# Mutational analysis of a minibinder against ribosomal protein eS1

The target is the small ribosomal subunit protein eS1 from Acidilobales.

Target sequence: MPRPKVATRESWRIKKWYDVVAPESLGGMVIASVPALDPSYLPGRTVEITLYDITGDFTHVNTKLKFQIYGVDGTTAKTFVKGVELMRDYLRSLTRRKSSKIALIHKLTTKDGVTVRVTAVTWTQFRCKSSQKRSIRLLMKEVLESKVPQMTFDDFVKAAVFSDQEGSLAQEITARVRKICSIRKVEIAKVKVLTPPSYATSIAAVPTAQQAVKAGQQSAVVS

Starting binder sequence: GSIDMEVNLKGMSEEEFEEFLEDLRKMLLKYAEDDVEIIFTNSKKFKPRLEKLYEEVEREIEKRQ

Predicted complex (target, then binder):
């Protein structure tokens, strides 16, 4: 069914303001405002802000969060985390001469059935051998495979995003990989949500969101 | 036409926001016959003034008819 076209002059004069809120697991605060004619146009749209904008903590300025609207209740547009990505300049700052960068891109499913694609990266203090790089990549994969299926999607997002806290995915990986060589940093550099959480199933009816999720599916594992 | 924008209001000074409001007013009036959709992120501080601007633009468009 095609989306109704908004009439030019009348649509301008009838717009209402909607508050876009973060998921409750991240505090549920207002992250954006949208003047729109009809709330039916909001599901599927995305909003990108930094974690710093949510927490007020300056150490979170390098973490971008992408939220997708899944539904509107009154004048409140509700979202789920669609993606996480660290700032390109920050990631570039971690790469140094005479060191190694080991990346893993891996698809995982949470306890509550949400499929995600995770990019985990380890930067070593000094250049390491090819056999050490392979061991590091396997350990990163093992940690993710052991922990992510035991988490709900909301817990997974927090474990990925709050990398400086005990129990974070980055710290769990660091504890395993530092036995192979000196580690400069481990980061969860990117998360792409491939299937929406169950509380956001109304998004599955929006053609643009469904097309984006299907186009983002990949079966390949980089090693 | 269709115009989609996302505007981040984080960290704008009062002077920067006043300049933005004037630019926004001109754009909304210039493209009054188009579908213009804008998402304002980090909008809490300035939302009431954006609402007022949209009301003023609506009144101005009505006068032109």
């Amino acid at each position: 069914m095609p989306r109704p076209k908004v009439a030019t002059r009348e649509s301008w004069r009838i717009k209402k303001w909607y508050d876009v809120v973060a998921p409750e697991s991240l505090g549920g605060m207002v992250i954006a405002s949208v003047p729109a004619l009809d709330p039916s146009y909001l599901p599927g749209r995305t909003v990108e802000i930094t974690l710093y904008d949510i927490t007020g903590d300056f150490t979170h300025v390098n973490t971008k969060l992408k939220f997708q609207i899944y539904g509107v209740d009154g004048t409140t547009a509700k979202t789920f985390v669609k993606g996480v990505e660290l700032m390109r300049d920050y990631l570039r700052s971690l790469t140094r001469r005479k060191s190694s960068k080991i990346a893993l891109i891996h698809k995982l499913t949470t306890k509550d059935g949400v499929t995600v694609r995770v990019t985990a990266v380890t930067w070593t203090q000094f250049r390491c051998k090819s056999s050490q790089k392979r061991s590091i990549r396997l350990l990163m994969k093992e940690v993710l495979e052991s922990k992510v299926p035991q988490m709900t999607f909301d817990d997974f997002v927090k474990a990925a995003v709050f990398s400086d806290q005990e129990g974070s995915l980055a710290q769990e990986i660091t504890a395993r990989v530092r036995k192979i060589c000196s580690i400069r940093k481990v980061e969860i550099a990117k998360v792409k949500v491939l299937t929406p959480p169950s509380y956001a199933t109304s998004i599955a009816a929006v053609p643009t969101a469904q097309q984006a999720v299907k186009a983002g599916q990949q079966s390949a594992v980089v090693s | 036409g269709s115009i989609d924008m996302e505007v981040n209001l984080k960290g704008m000074s009062e002077e920067e926001f006043e300049e933005f409001l004037e630019d926004l007013r001109k754009m909304l009036l210039k493209y009054a016959e188009d579908d213009v959709e804008i998402i304002f992120t980090n909008s809490k501080k300035f939302k009431p003034r954006l609402e007022k601007l949209y009301e003023e633009v609506e009144r101005e468009i009505e006068k032109r008819q």

All structures and binding effects described here are predicted by computation, and none has been measured experimentally.

## The strand edge and the tryptophan face

Step 1 introduces N42Q/Y54I into the starting binder, the first incumbent (the best design so far). Binder N42, in a loop after the second strand, pairs its backbone with target I31 and hydrogen bonds to target D53. Binder Y54, in the second helix, lies against target W12, W17 and P35. The pair is predicted to destabilize the complex greatly and is discarded. No reliable binding mode emerges. A longer amide may miss D53, and isoleucine lacks tyrosine's broad ring, but either mutation could be responsible.

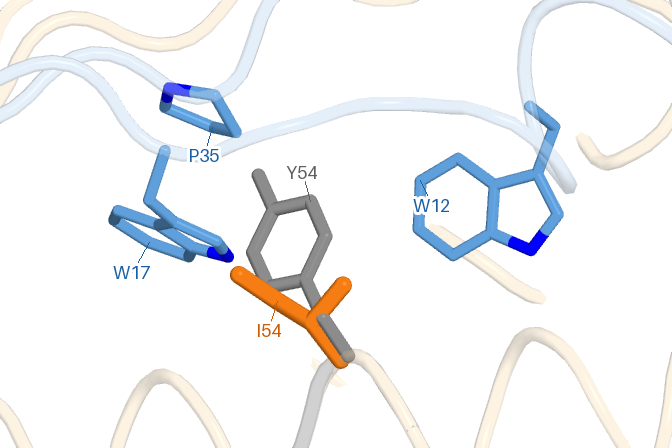
Y54I overlaid on the earlier design's pose near target W12, W17 and P35, with the old side chain gray, the new one orange and target residues blue. In every panel, a dashed line is a polar contact in that particular model; a bond that most other predictions lack is treated as absent in the text.

Step 2 makes V36T/I61L. In the binder's second strand, V36 forms a backbone hydrogen bond to target K15, while I61 in the second helix rests on target W12. The result is a predicted loss, so the incumbent stays. L61 still meets W12, but T36 only grazes K15, and binder E58 and E62 lose hold of target R13. New contacts from binder A32 to target W12 and binder D34 to target S11 apparently do not compensate.

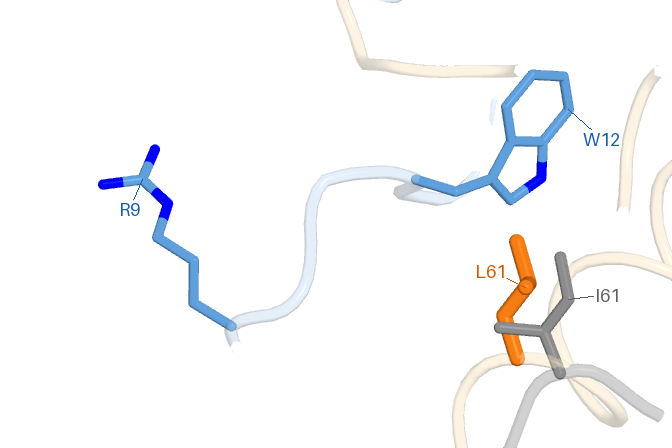
I61L beside target R9 and W12.

Step 3 tests E51W alone, at a position in the binder's second helix that touches target W17. A large loss is predicted, and the mutation is rejected. The variant cannot be placed on the target with confidence. A bulky indole may be hard to accommodate beside W17, although no dependable structure shows this.

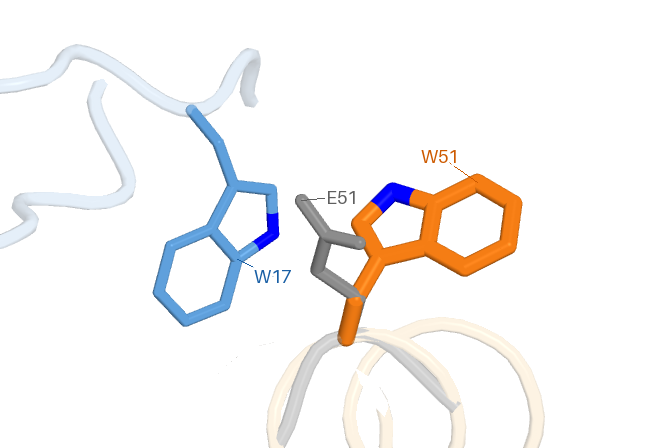
E51W overlaid on the earlier design's pose, with target W17.

Step 4 combines N42Y/K47N. Binder N42 engages target I31 and D53, while K47, in the binder's second helix, lies against target W17 and S33 and forms a salt bridge with D19. These mutations are predicted to destabilize the complex severely and are dropped. Again the binding mode is uncertain. Asparagine cannot reproduce lysine's reach or charge, and tyrosine is much larger than the amide it replaces. Both variants that alter N42 fare badly, but neither alters it alone.

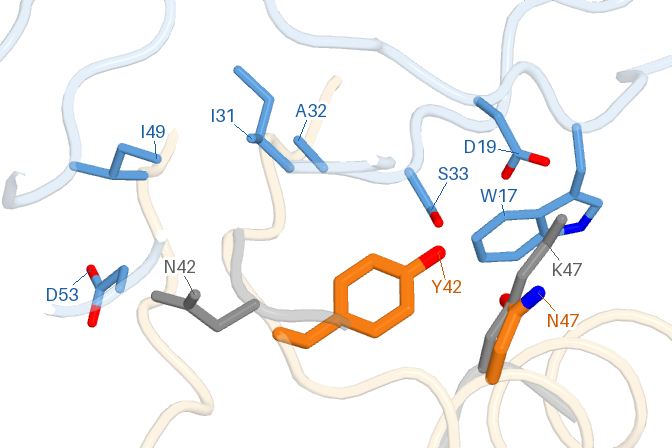
N42Y/K47N overlaid on the earlier design's pose, near target W17, D19, I31, S33 and D53.

## The loops and helices

Step 5 applies K10L/E51M. The binder's loop residue K10 touches target Y52 and D53, forming a salt bridge with the latter, and binder E51 contacts target W17. The pair is predicted to stabilize the complex and becomes the incumbent. L10 keeps the Y52 contact without the salt bridge, M51 remains on W17, and binder D4 gains a salt bridge to target R45. Nonpolar side chains could suit these aromatic neighbours, but the step does not separate the two mutations.

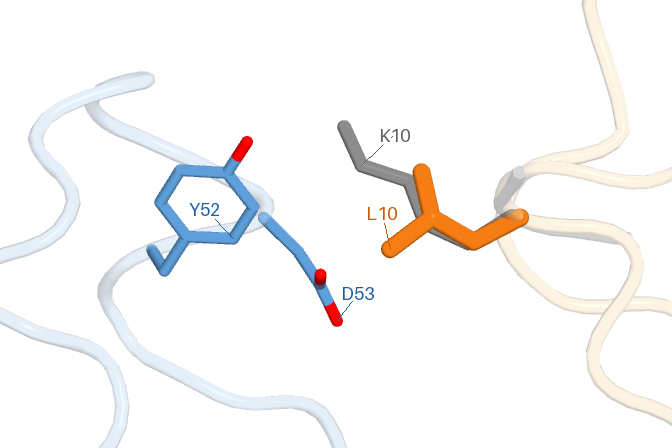
K10L next to target Y52 and D53.

In step 6 the mutations are A32L/M51W. Binder A32, in a loop, only brushes target T8 and W12, whereas binder M51 sits against target W17. This brings a predicted loss and is not retained. The binder shifts on the target, with W51 still on W17 and L32 finding no consistent partner. Together with step 3, this suggests that tryptophan is an awkward fit at position 51, though A32L may contribute.

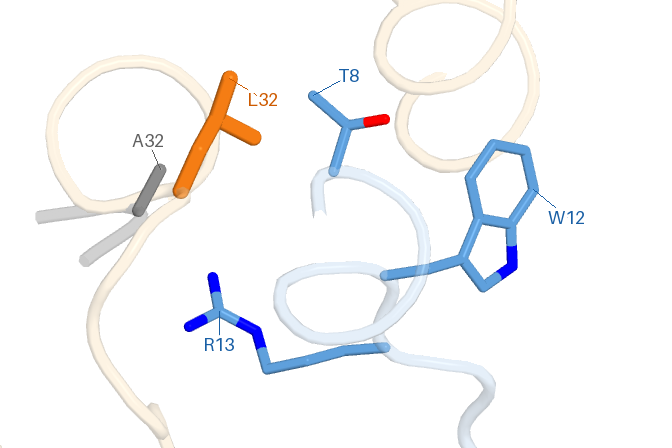
A32L with target T8, W12 and R13.

Step 7 introduces L28F/I38L. L28, in the binder's first helix, contacts target W12, and I38, in its second strand, lies at the fringe of target S33, V34 and P35. The complex is predicted to be destabilized, leaving the incumbent in place. Both new residues keep essentially the same contacts, which therefore do not explain the loss. Altered packing within the binder is one possibility.

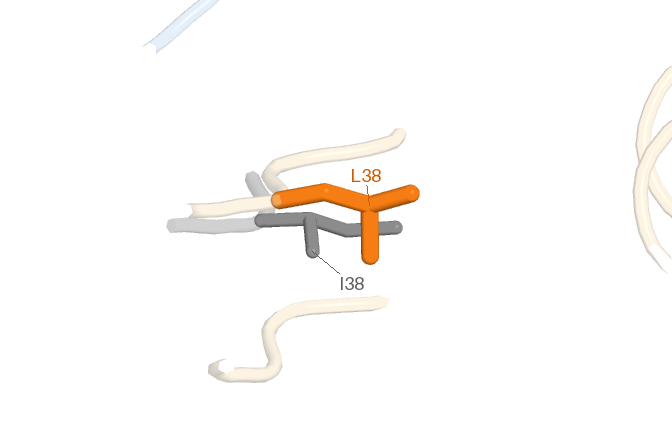
I38L, with no target residue near enough to be drawn.

Step 8 makes S2F near the binder's N terminus, where serine has no lasting contact with the target. Predicted stability is essentially unchanged, and the incumbent stands. F2 also finds no partner, so its ring presumably has nothing to contribute.

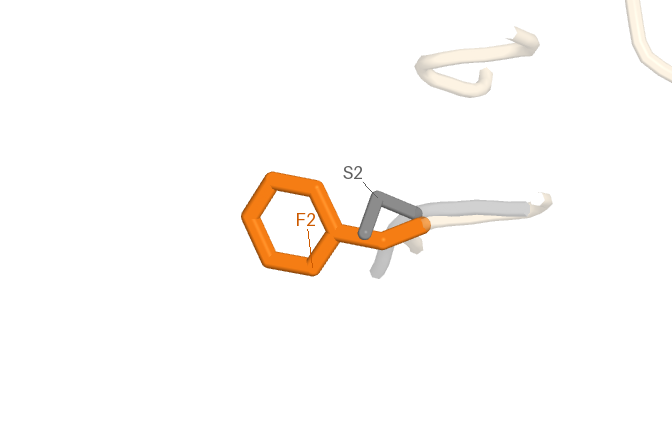
S2F, with no target residue within drawing range.

Step 9 examines Y54F, removing the hydroxyl from the binder ring that meets target W12, W17 and P35. Neither gain nor loss is predicted, and tyrosine is kept. F54 touches the same residues, which implies that the hydroxyl matters little in this largely nonpolar patch.

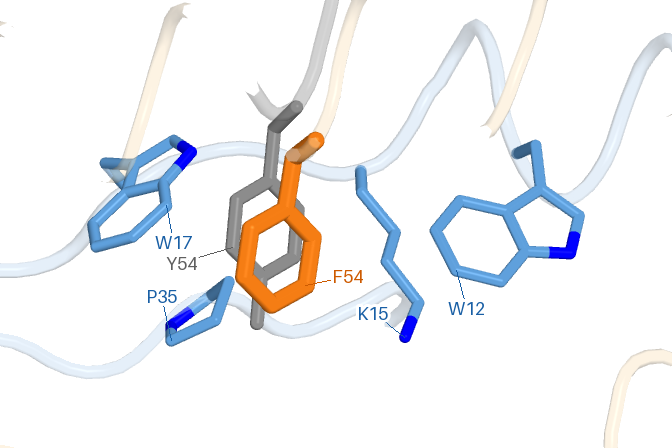
Y54F among target W12, K15, W17 and P35.

## The second strand and its surroundings

Step 10 tests T41I in the binder's second strand, where threonine rests against target I49. The mutation is predicted to stabilize the complex greatly and is carried forward. I41 now lies against target V47. Elsewhere, binder D4 settles against target R45, and binder E6 loses its hydrogen bond to the backbone of target E48. Isoleucine keeps the beta branching that suits a strand while replacing a hydroxyl with hydrocarbon, which probably matches the target's aliphatic surface better. Here the predicted gain belongs to a single mutation.

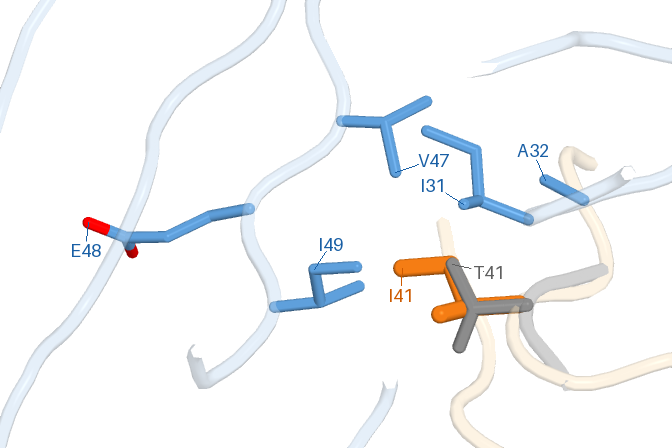
T41I near target I31, A32, V47, E48 and I49.

Step 11 pairs L50A/M51E, at adjacent positions of the binder's second helix that both touch target W17. A predicted loss follows, and neither is adopted. A50 and E51 still reach W17, while binder D4 loses its close packing with target R45. Alanine offers the indole much less surface than leucine, a plausible cause, though the two mutations are not separated here.

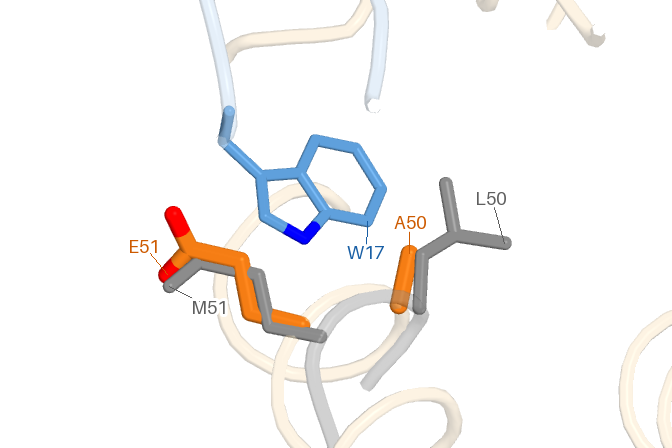
L50A/M51E alongside target W17.

Step 12 makes L10S/E37R. By now binder L10 only skims target Y52 and D53, and E37, in the binder's second strand, forms salt bridges with target R3 and R45. The combination yields a predicted gain and becomes the incumbent. S10 hydrogen bonds to target D53, and R37 lies against target Y41. The salt bridges of E37 disappear, as does the packing of binder D4 on R45. A hydroxyl suits an aspartate partner, and arginine can lie favorably along an aromatic ring, so either change may outweigh the lost ion pairs.

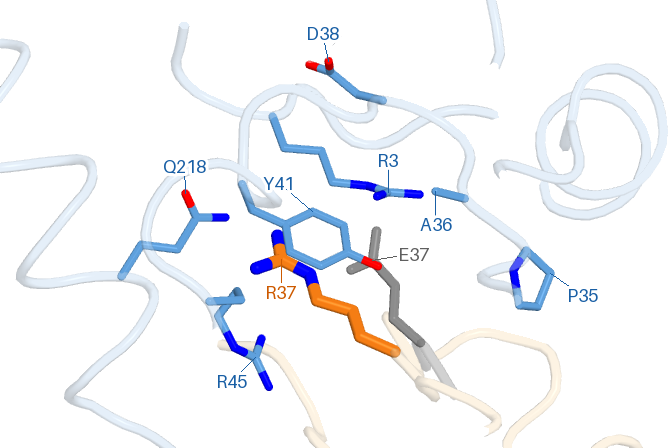
E37R with nearby target residues, including R3, D38, Y41 and R45.

Step 13 introduces A32P/R37V. The backbone of binder A32 now hydrogen bonds to target W12, and binder R37 contacts target Y41. The pair is predicted to destabilize the complex and is set aside. Both contacts survive, so the cause is not evident from them. Valine may cover Y41 less well, or proline may strain the loop.

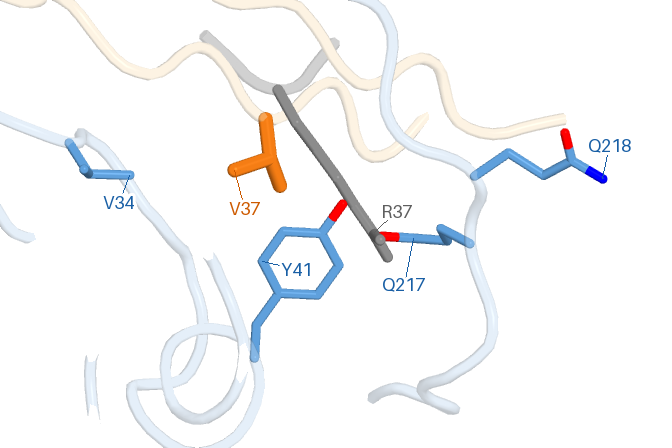
R37V with target V34, Y41, Q217 and Q218.

## The second helix and the interface rim

Step 14 applies M51E alone, returning the starting residue to a binder position that touches target W17. The predicted effect is negligible, and methionine stays. E51 maintains the contact, so either flexible, unbranched side chain appears adequate. This points toward L50A as the source of the loss in step 11 and raises doubt that E51M drove the gain in step 5, although the surrounding sequence differs in each case.

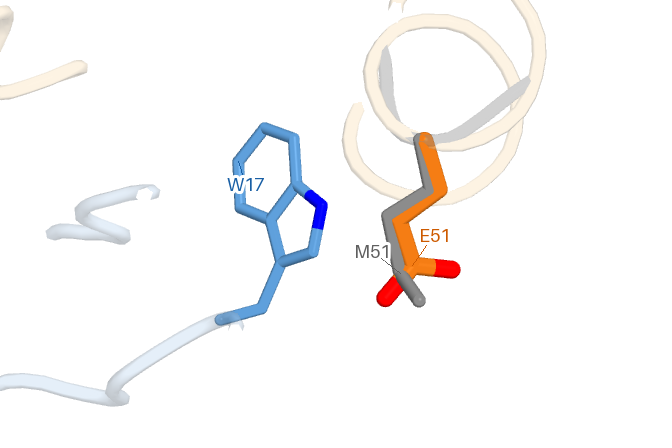
M51E beside target W17.

Step 15 combines S2L/D34E at two binder loop positions without persistent target contacts. The complex is predicted to be about as stable as before, so the incumbent remains. Neither L2 nor E34 acquires a partner, consistent with both positions lying outside the working interface.

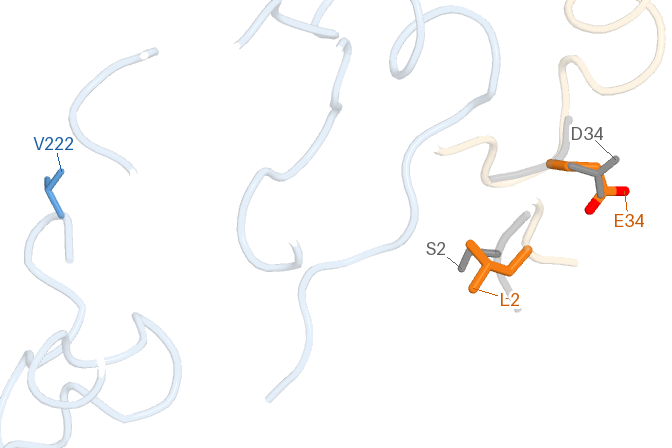
S2L/D34E, with target V222.

Step 16 makes M51L/Y54G in the binder's second helix. M51 touches target W17, and Y54 is surrounded by target W12, K15, W17 and P35. The outcome is a large predicted loss, and the variant is rejected. L51 retains W17, but G54 makes only a glancing contact with W12. Binder I38 and F40 now meet W12, and binder V36 bonds to K15, while binder A32 and V57 lose W12 and binder K47 loses target S33. Glycine removes the ring and tends to weaken helices, making Y54G the likelier cause, though it is not tested alone.

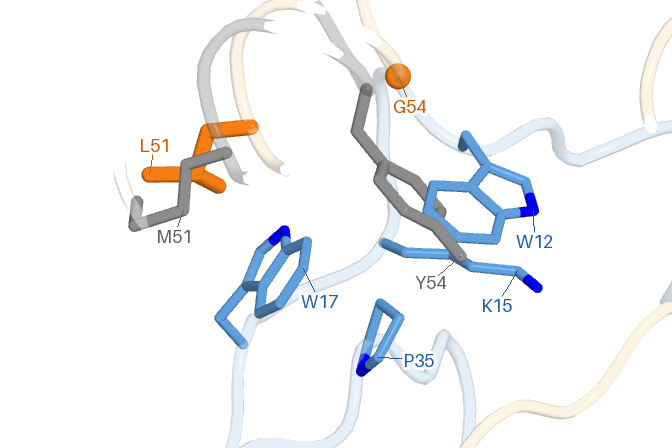
M51L/Y54G near target W12, K15, W17 and P35.

Step 17 tests S43P in the loop after the binder's second strand, where serine hydrogen bonds to both the backbone and side chain of target S33. Predicted stability holds level, and serine is retained. P43 gives up those bonds and rests against target A32. Binder K44 gains a hydrogen bond to the backbone of target D53, while binder K47 leaves target W17. These exchanges may roughly cancel.

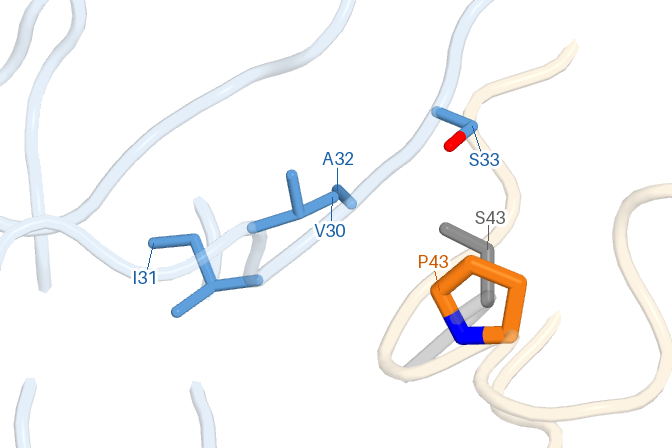
S43P by target V30, I31, A32 and S33.

Step 18 introduces E6D in the binder's first strand, where glutamate makes only marginal contact with target T46. No appreciable change is predicted, and the incumbent is kept. D6 forms a salt bridge with target R45, which seems to add little, perhaps because water competes for ion pairs at the rim.

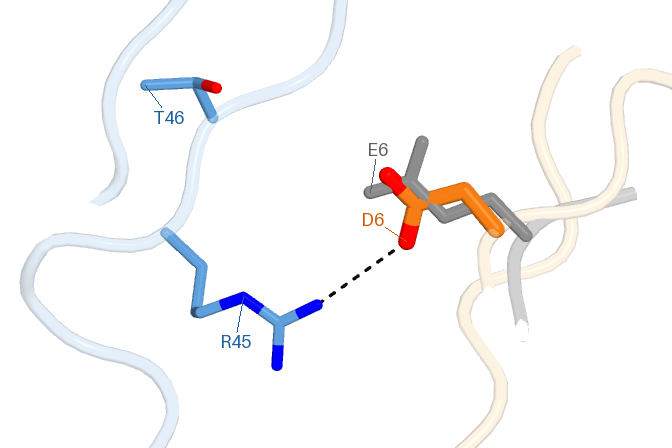
E6D near target R45 and T46.

## The interface as a whole

The best design is the incumbent established in step 12, which carries K10S/E37R/T41I/E51M relative to the start. Its interface is modelled with confidence and represents a large predicted gain over the starting binder.

Final binder sequence: GSIDMEVNLSGMSEEEFEEFLEDLRKMLLKYAEDDVRIIFINSKKFKPRLMKLYEEVEREIEKRQ

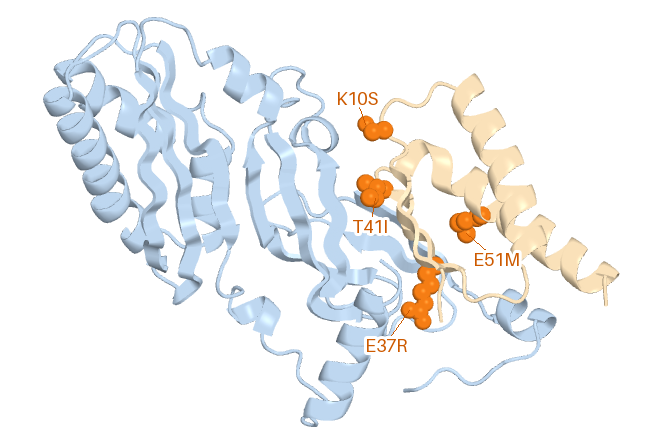
The final complex, with the target pale blue, the binder pale orange and side chains that differ from the start shown as orange spheres.

The predictions favor a binder that pairs with the target's strand edge while covering its two tryptophans. Along that edge, binder F40 and N42 form backbone hydrogen bonds with target S33 and I31, and binder I39 and I41 meet target V34 and V47. A branched, nonpolar residue at position 41 is the best-supported improvement. Asparagine at 42, which also bonds to target D53, is worth preserving, although the evidence comes only from paired mutations.

Around target W12 and W17, the predictions favor an aromatic ring at binder position 54, either tyrosine or phenylalanine, supported by the aliphatic L28, L50, V57 and I61 and the ring of F40. Position 51 accepts methionine or glutamate, and K47 supplies a long, positive side chain that reaches target D19. At the rim, serine at 10 facing target D53 and arginine at 37 facing target Y41 are favored as a pair.

The changes to avoid, on these predictions, are tryptophan at 51 and, less certainly, loss of the ring at 54, truncation of L50, and replacement of N42 or K47. An extra salt bridge at the rim or a larger side chain at a position with no target partner offers no predicted benefit by itself.